Target, a dinitrogenase iron-molybdenum cofactor biosynthesis domain-containing protein from Campylobacterales: MIVFPVKTNKENASVSPLFGKAKYFAFYDGETVKIEANPYNKGSMIIDWFLSKGVDKIVIKEMGIKPFNKLKNTNIKVLYAGDDKVTTNEVIENFENNTLKLISEEELLIIVKNHKGAKAH

Starting binder, a nanobody: QVQLQESGGGLVQPGGSLRLSCIASGRNNFFISSGWFRQVPGKERTFVSGIRGARGSTYYVNSVKGRFTISRDRAKNTVYLQMNSLKPEDTAVYYCAAKSVYTTEAYWGQGTQVTVSS

A model of the two together, with the target as the first chain:
């Protein structure tokens, strides 16, 4: 199961550049996308929520320090959504084609540090 | 709203060929899987062929393997069934089906008649 933040609850919603403050998350199990409202305001609680749903991969543009610290204690892999505006259909297509970049812990830390001008989520 | 429309059916002699097309129209035509089913009057609708995923893995019921070929043009939102070496047993209404990632149930076309007769 993969998850990624989205701006709306509509079909083919754009990927949110925000993670902790994202309004919605799209969950893809290989058959169906389900979009759920973000019920949390803390990044660590979001990661626990993902674990409870059986998520093993996250697709992101950016991430704050709190979810990053929680991820280090899990086997969840992080994939990069890309620099450009990207939609849900494009994420699913790129995931199915194995063209999403796997982000190392070091690369993710760079992304997190560049996020430090906003609240961690 | 998504609509599937089949075409390419007709009357053909045994050993002949037909090519079925299924065009998807409407908002958000992203489908993870597509396929063909057929139905003889008074019997259940049965699986014929399917295509799934971005790589386009193909599946066939044993009775059509080597005779039928499924293909897909994602740019045109179209799925094809090339039917060669047709037999009278292939006479049926052929239905296109497609599964969107945004729904739990498949979409169905209205069907196209294929008749294989001397």
């Amino acid at each position: 199961m993969i998850v990624f933040p989205v701006k709306t609850n509509k079909e083919n919603a754009s990927v949110s550049p925000l993670f902790g403050k994202a309004k919605y998350f799209a969950f893809y199990d290989g058959e169906t996308v389900k979009i759920e409202a973000n019920p949390y305001n803390k990044g660590s609680m979001i990661i626990d929520w993902f674990l409870s749903k059986g998520v093993d991969k996250i697709v992101i543009k950016e991430m704050g320090i709190k979810p990053f610290n929680k991820l280090k204690n899990t086997n969840i892999k992080v994939l990069y959504a890309g620099d450009d505006k990207v939609t849900t259909n494009e994420v699913i297509e790129n995931f199915e084609n194995n063209t999403l970049k796997l982000i190392s812990e070091e690369e993710l830390l760079i992304i997190v540090k560049n996020h430090k001008g906003a609240k961690a989520h | 709203q998504v609509q599937l429309q089949e075409s390419g059916g007709g009357l053909v002699q045994p050993g002949g060929s037909l090519r079925l097309s299924c065009i998807a129209s409407g908002r958000n035509n992203f489908f993870i899987s597509s396929g063909w089913f057929r139905q003889v009057p008074g019997k259940e609708r049965t699986f014929v062929s399917g295509i799934r995923g971005a790589r386009g893995s193909t599946y066939y019921v044993n009775s059509v393997k080597g005779r039928f070929t499924i293909s897909r043009d994602r740019a045109k939102n179209t799925v094809y069934l090339q039917m060669n070496s047709l037999k009278p047993e292939d006479t049926a209404v052929y239905y296109c089906a497609a599964k969107s990632v945004y729904t739990t149930e498949a979409y169905w076309g209205q069907g196209t008649q294929v008749t294989v007769s001397s």

The site on the target combines a loop at Lys10 to Asn12, a second loop at Gly30 to Thr32 running into a strand with Val33, Lys34 and Ile35, and helical residues from Thr88 to Asn97. It offers nonpolar patches at Val33 and Ile92 and acidic side chains at Glu31, Glu93 and Glu96. Binder residues are numbered sequentially along the chain, not by an antibody scheme.

In the starting model, the binder's Phe30 (CDR1) rests against target Asn89 and Ile92, and Ile32 against Glu96. In CDR2, Arg52 forms a salt bridge with Glu31 and a hydrogen bond to the backbone of Gly30. In CDR3, Lys99 hydrogen-bonds with Glu31 and Thr32, Val101 pairs with Val33, and Tyr102 reaches Glu11, Asn12, Val33, Thr88 and Asn89. All structures and binding effects here are computed estimates, and only experiments could confirm them.

The first candidate carries p.Asn28Gly + p.Phe30Tyr + p.Arg52Ser + p.Val101Phe. For this binder, association with the target is predicted to be strongly disfavored relative to the reference, the starting design. Phe30 sat on Asn89 and Ile92, Arg52 held Glu31, and Val101 shared a backbone hydrogen bond with Val33, while Asn28 made only slight contact. The model settles on no reliable placement for the variant, so its new contacts can't be read. Losing the positive charge at 52 may contribute, but four substitutions arrive together and none can be blamed alone. The reference stays.

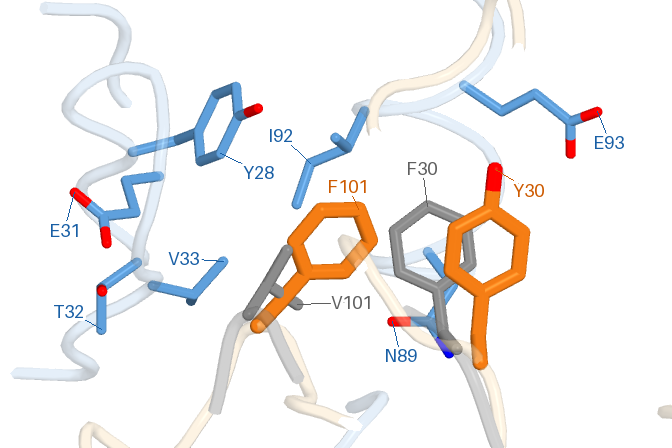
Close-up of p.Val101Phe and p.Phe30Tyr near target residues Val33, Asn89 and Ile92, with the old side chains in gray, the new ones in orange and the target's residues in blue. Here and below, any dashes link polar atoms that lie close in one sampled model; the discussion ignores those that don't recur across predictions.

Next comes p.Ile32Asp + p.Ser100Glu + p.Val101Phe. The variant's engagement with the target likely fades, and by a large margin. Ile32 lay against Glu96, and Ser100 was close to Glu31. Again there is no dependable pose to inspect. Two of the changes add negative charge near acidic target residues, so repulsion is a plausible cause, though the trial can't separate it from the change at 101. The reference is unchanged.

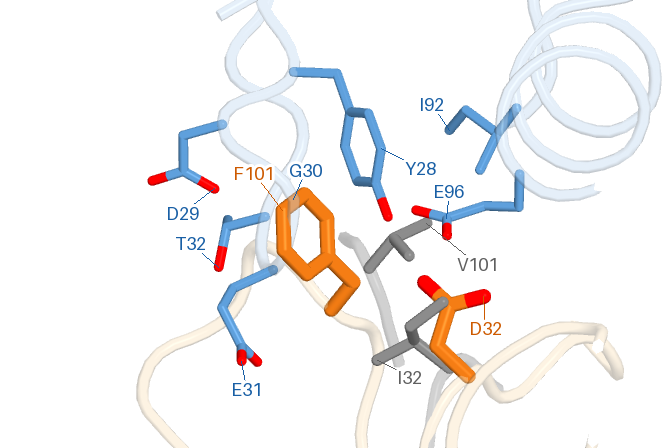
Close-up of p.Val101Phe and p.Ile32Asp near target residues Glu31, Ile92 and Glu96, with the variant laid onto the earlier design's pose.

A single substitution follows: p.Phe30Asp. Following it, this binder is predicted to bind the target less tightly. The phenyl ring had covered Asn89 and Ile92; the aspartate keeps only a light touch on Asn89. The likely reason is that a small, charged side chain can't replace the nonpolar contact with Ile92. The starting design remains the reference.

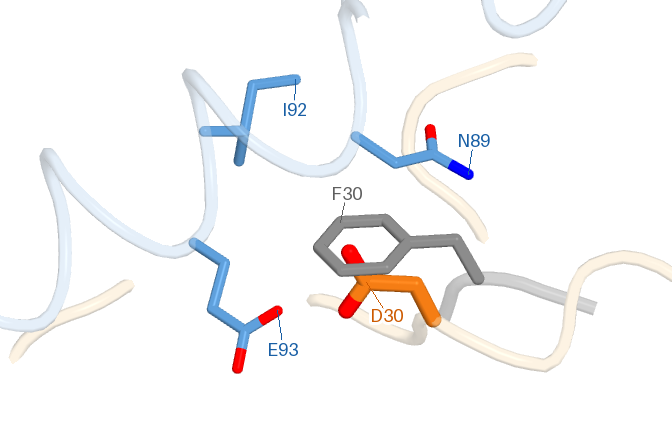
Close-up of p.Phe30Asp near target residues Asn89, Ile92 and Glu93.

The next candidate changes CDR3 with p.Val101Pro. For the binder carrying it, association with the target is predicted to be favored over the reference. The backbone hydrogen bond with Val33 survives, while the side-chain contact moves from Val33 to Ile92. Elsewhere, the binder's Ile32 now leans on Glu31. Proline is nonpolar and restricts the backbone, which may suit this stretch of the loop. This design becomes the new reference.

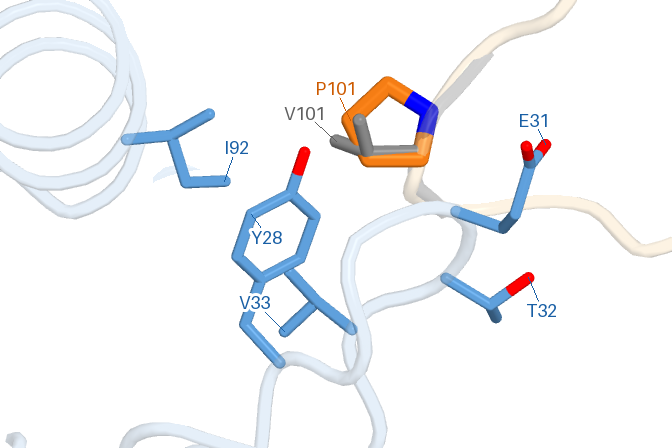
Close-up of p.Val101Pro near target residues Val33 and Ile92.

On that background comes p.Phe30Ile + p.Arg55Lys + p.Thr103Asn. The variant's engagement with the target likely fades. Ile30 still covers Asn89 and Ile92 and adds Glu93, so nonpolar contact persists there. Arg55, however, had hydrogen-bonded to the backbone of Glu96 and rested on Asn97, and Lys55 holds nothing consistently. Also gone are Arg74's salt bridge with Glu93, Lys99's hydrogen bond to Thr32 and Pro101's contact with Ile92. These losses may outweigh what Ile30 keeps, but the three substitutions aren't separated. The p.Val101Pro design is still the reference.

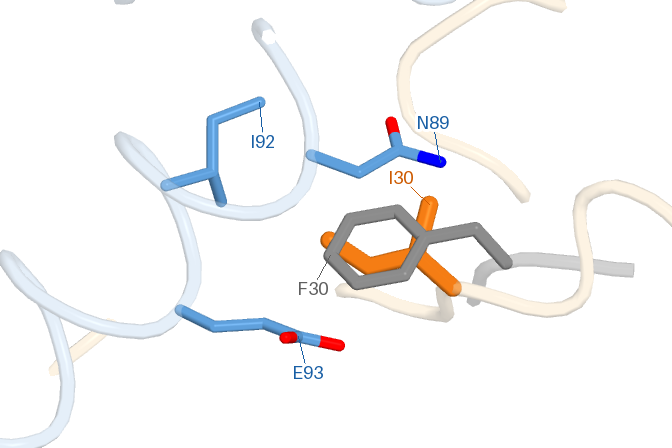
Close-up of p.Phe30Ile near target residues Asn89, Ile92 and Glu93.

Now p.Tyr102Gly, alone. Following this substitution, the binder is predicted to bind the target much less tightly. Tyr102 had lain across Glu11, Val33 and Thr88 while hydrogen-bonding to Asn89 and the backbone of Asn12. Glycine retains just a hydrogen bond from its own backbone to Asn89, and the whole pose shifts, taking Phe30 off Asn89 and onto Glu96. With no side chain, glycine probably leaves this part of the site largely uncovered. The reference holds.

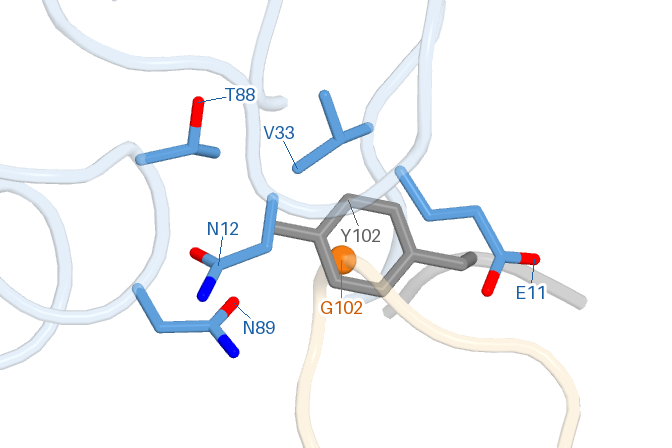
Close-up of p.Tyr102Gly near target residues Glu11, Asn12, Val33, Thr88 and Asn89.

Position 30 returns with p.Phe30Ser. For the binder carrying it, association with the target is predicted to be strongly disfavored relative to the reference. Serine, like aspartate before it, only grazes Asn89 and loses Ile92; Arg74's salt bridge with Glu93 disappears too. Since serine is uncharged, the shared problem is more likely the missing nonpolar bulk than charge alone. No change to the reference.

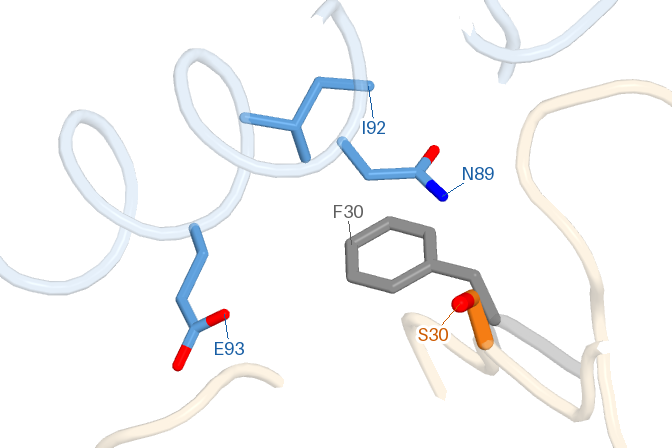
Close-up of p.Phe30Ser near target residues Asn89, Ile92 and Glu93.

In CDR2, the next candidate has p.Arg52Phe. Its engagement with the target likely fades. Arg52 had formed a salt bridge with Glu31, whereas Phe52 finds no lasting partner. Ile32 gains contact with Tyr28, but Arg74 again loses Glu93. An uncharged ring can't pair with an acidic residue, which probably accounts for much of the loss. The reference is kept.

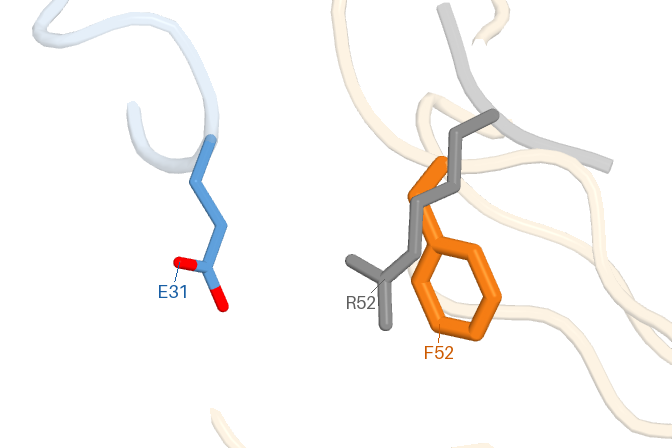
Close-up of p.Arg52Phe near target residue Glu31.

A broader candidate combines p.Phe30Ile + p.Gly53Lys + p.Ser100Ala + p.Tyr102Leu. Following these substitutions, the binder is predicted to bind the target much less tightly. The pose is too uncertain to show what replaces the old contacts. Leucine is nonpolar but lacks tyrosine's ring and hydroxyl, so it can't form the side-chain hydrogen bonds seen at 102; that may matter, though the others could contribute. The reference stands.

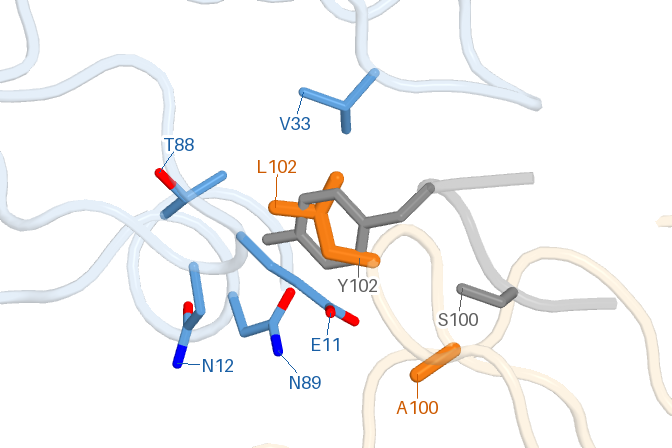
Close-up of p.Tyr102Leu and p.Ser100Ala near target residues Glu11, Asn12, Val33, Thr88 and Asn89.

Then p.Arg52Ser + p.Ala54Gly + p.Thr103Ser. For this binder, association with the target is predicted to be disfavored relative to the reference. Ser52 loses the salt bridge with Glu31, Gly54 keeps a faint contact with Glu96 but not with Glu93 or Asn97, and Ser103 drops a marginal touch on Thr32. The lost charge pair is a reasonable suspect, given the result with Phe52, but this set doesn't isolate it. The design with Pro101 and Tyr102 carries on.

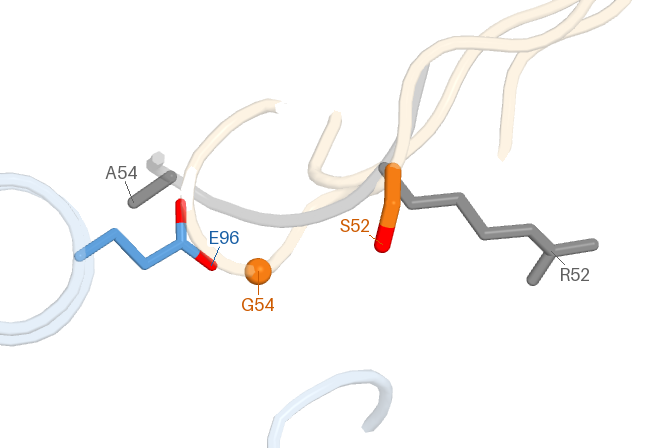
Close-up of p.Ala54Gly and p.Arg52Ser near target residue Glu96, with the old binder laid onto the new pose.

Position 102 is tested again with p.Tyr102Trp. The variant's engagement with the target likely intensifies. Tryptophan gives up the hydrogen bond to Asn12's backbone but keeps one to Asn89, and its contact now spans Glu11, Asn12, Val33, Ile35 and Thr88. The larger aromatic surface probably compensates for the lost hydrogen bond. This becomes the reference.

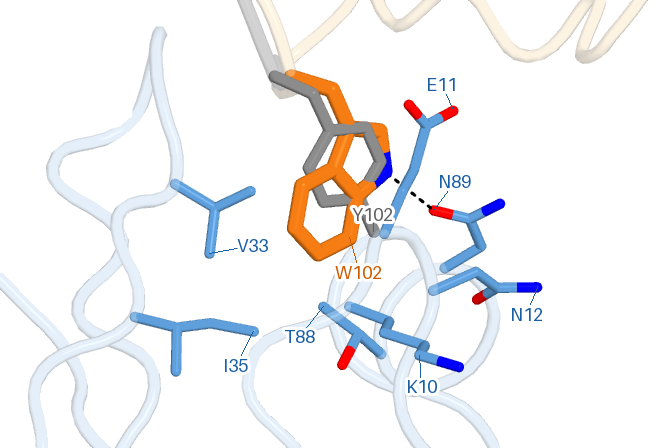
Close-up of p.Tyr102Trp near target residues Glu11, Asn12, Val33, Ile35, Thr88 and Asn89.

The following candidate carries p.Asn29Leu + p.Arg55Ser + p.Thr103Arg + p.Ala106Pro. Following these substitutions, the binder is predicted to bind the target more tightly. The contacts don't explain why: Ser55 keeps its backbone hydrogen bond to Asn97 but loses the arginine side chain's interactions there, Arg103 merely brushes Thr32 as Thr103 did, and positions 29 and 106 have no lasting target contact before or after. The credit belongs to the set, which enters the reference.

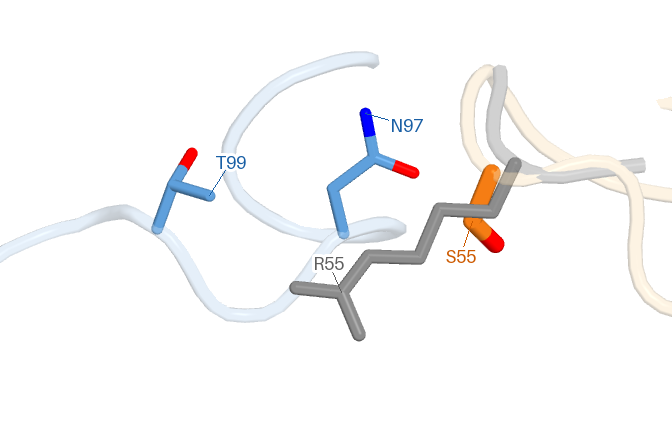
Close-up of p.Arg55Ser near target residues Asn97 and Thr99.

Next, p.Arg52His. For the binder carrying it, association with the target is predicted to be strongly disfavored relative to the reference. Here Arg52 had paired with both Glu31 and Glu96 and hydrogen-bonded to Gly30's backbone. The histidine variant has no trustworthy pose. Histidine is smaller and mostly uncharged at neutral pH, so it is probably a weak substitute beside two glutamates. The reference keeps Arg52.

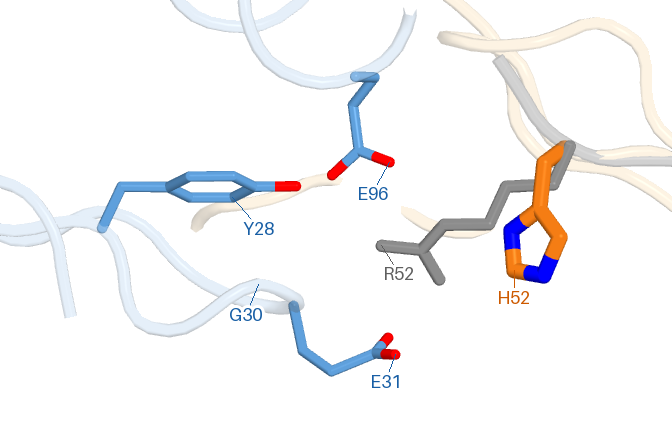
Close-up of p.Arg52His near target residues Gly30, Glu31 and Glu96, with the variant laid onto the earlier design's pose.

At the far end of CDR3 comes p.Thr104Glu. The variant's engagement with the target likely remains steady. Thr104 only skimmed Thr32, while Glu104 forms a salt bridge with Lys34. The charges match well, yet the new pairing brings no clear predicted gain, perhaps because it is offset elsewhere. The reference retains Thr104.

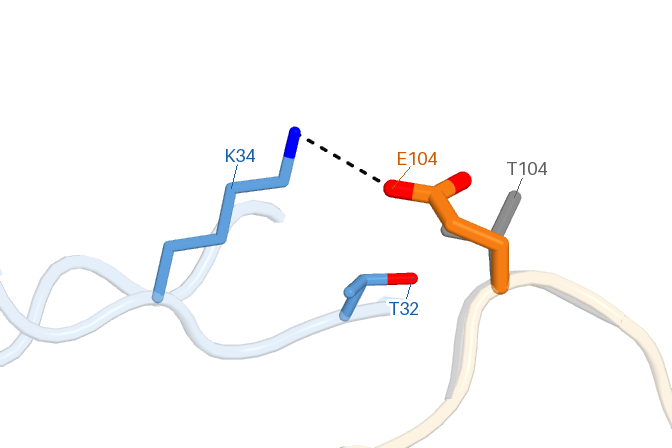
Close-up of p.Thr104Glu near target residues Thr32 and Lys34.

Another single substitution is p.Ser33Ala in CDR1. Following it, this binder is predicted to bind the target about as tightly as the reference. Neither side chain has a lasting contact with the target, which fits the small effect of removing one hydroxyl. Ser33 stays in the reference.

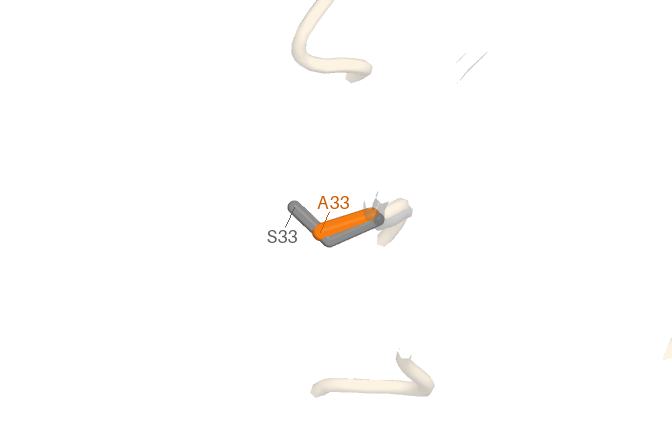
Close-up of p.Ser33Ala, with no target residue close enough to be drawn.

The next candidate joins p.Gly53Leu + p.Thr104Glu + p.Glu105Asp. For this binder, association with the target is predicted to be favored over the reference. Glu104 again pairs with Lys34, while Leu53 and Asp105 have no stable target contact. Ile32 gains Tyr28; Ala54 gains Glu96 but loses Glu93 and a backbone hydrogen bond to Asn97, and Asn28 leaves Glu11. Because p.Thr104Glu alone was neutral, the gain seems to need another member of the set, but the contacts don't show which. All three substitutions are carried forward.

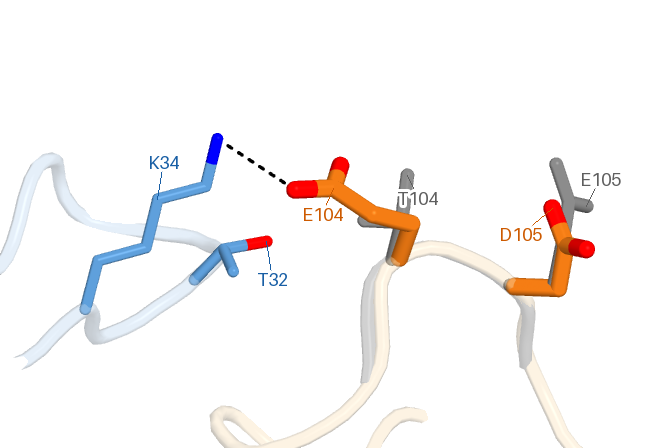
Close-up of p.Thr104Glu and p.Glu105Asp near target residues Thr32 and Lys34.

That candidate is the overall best, predicted to bind far better than the starting design: QVQLQESGGGLVQPGGSLRLSCIASGRNLFFISSGWFRQVPGKERTFVSGIRLASGSTYYVNSVKGRFTISRDRAKNTVYLQMNSLKPEDTAVYYCAAKSPWREDPYWGQGTQVTVSS

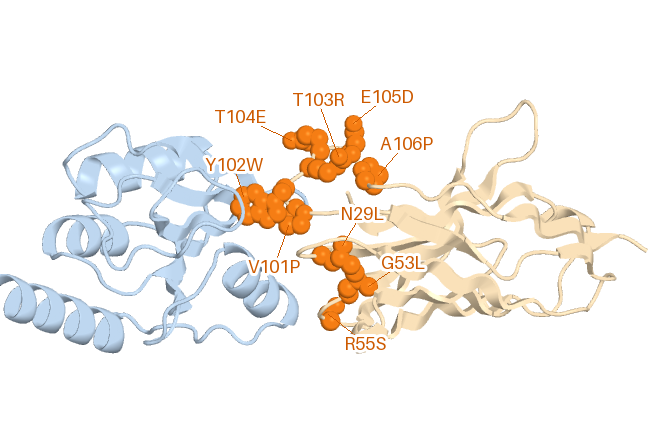
The whole final complex, with the target in pale blue, the binder in pale orange and the side chains that differ from the start as orange spheres.

What does this target want from a binder? The predictions favor a nonpolar aromatic at position 30 to cover Asn89 and Ile92: both small polar replacements lose out, while isoleucine and tyrosine appear only in losing combinations and remain unresolved. Position 52 favors arginine, facing Glu31 and Glu96. Phenylalanine and histidine each fail there alone, and serine fails only in company. Position 102 calls for a large aromatic, with tryptophan ahead of tyrosine and glycine a poor choice; leucine was never tested by itself. Proline suits position 101, while phenylalanine there is doubtful, having appeared only in losing sets.

Lys99 and Arg74 also meet acidic target residues in the final model, but neither was varied. Glutamate at 104 is acceptable opposite Lys34, though not a proven gain. The main things to avoid are stripping nonpolar bulk from 30 or 102 and removing the positive charge at 52. Adding negative charge near Glu31 and Glu96 also looks risky, though that rests on a single combined trial.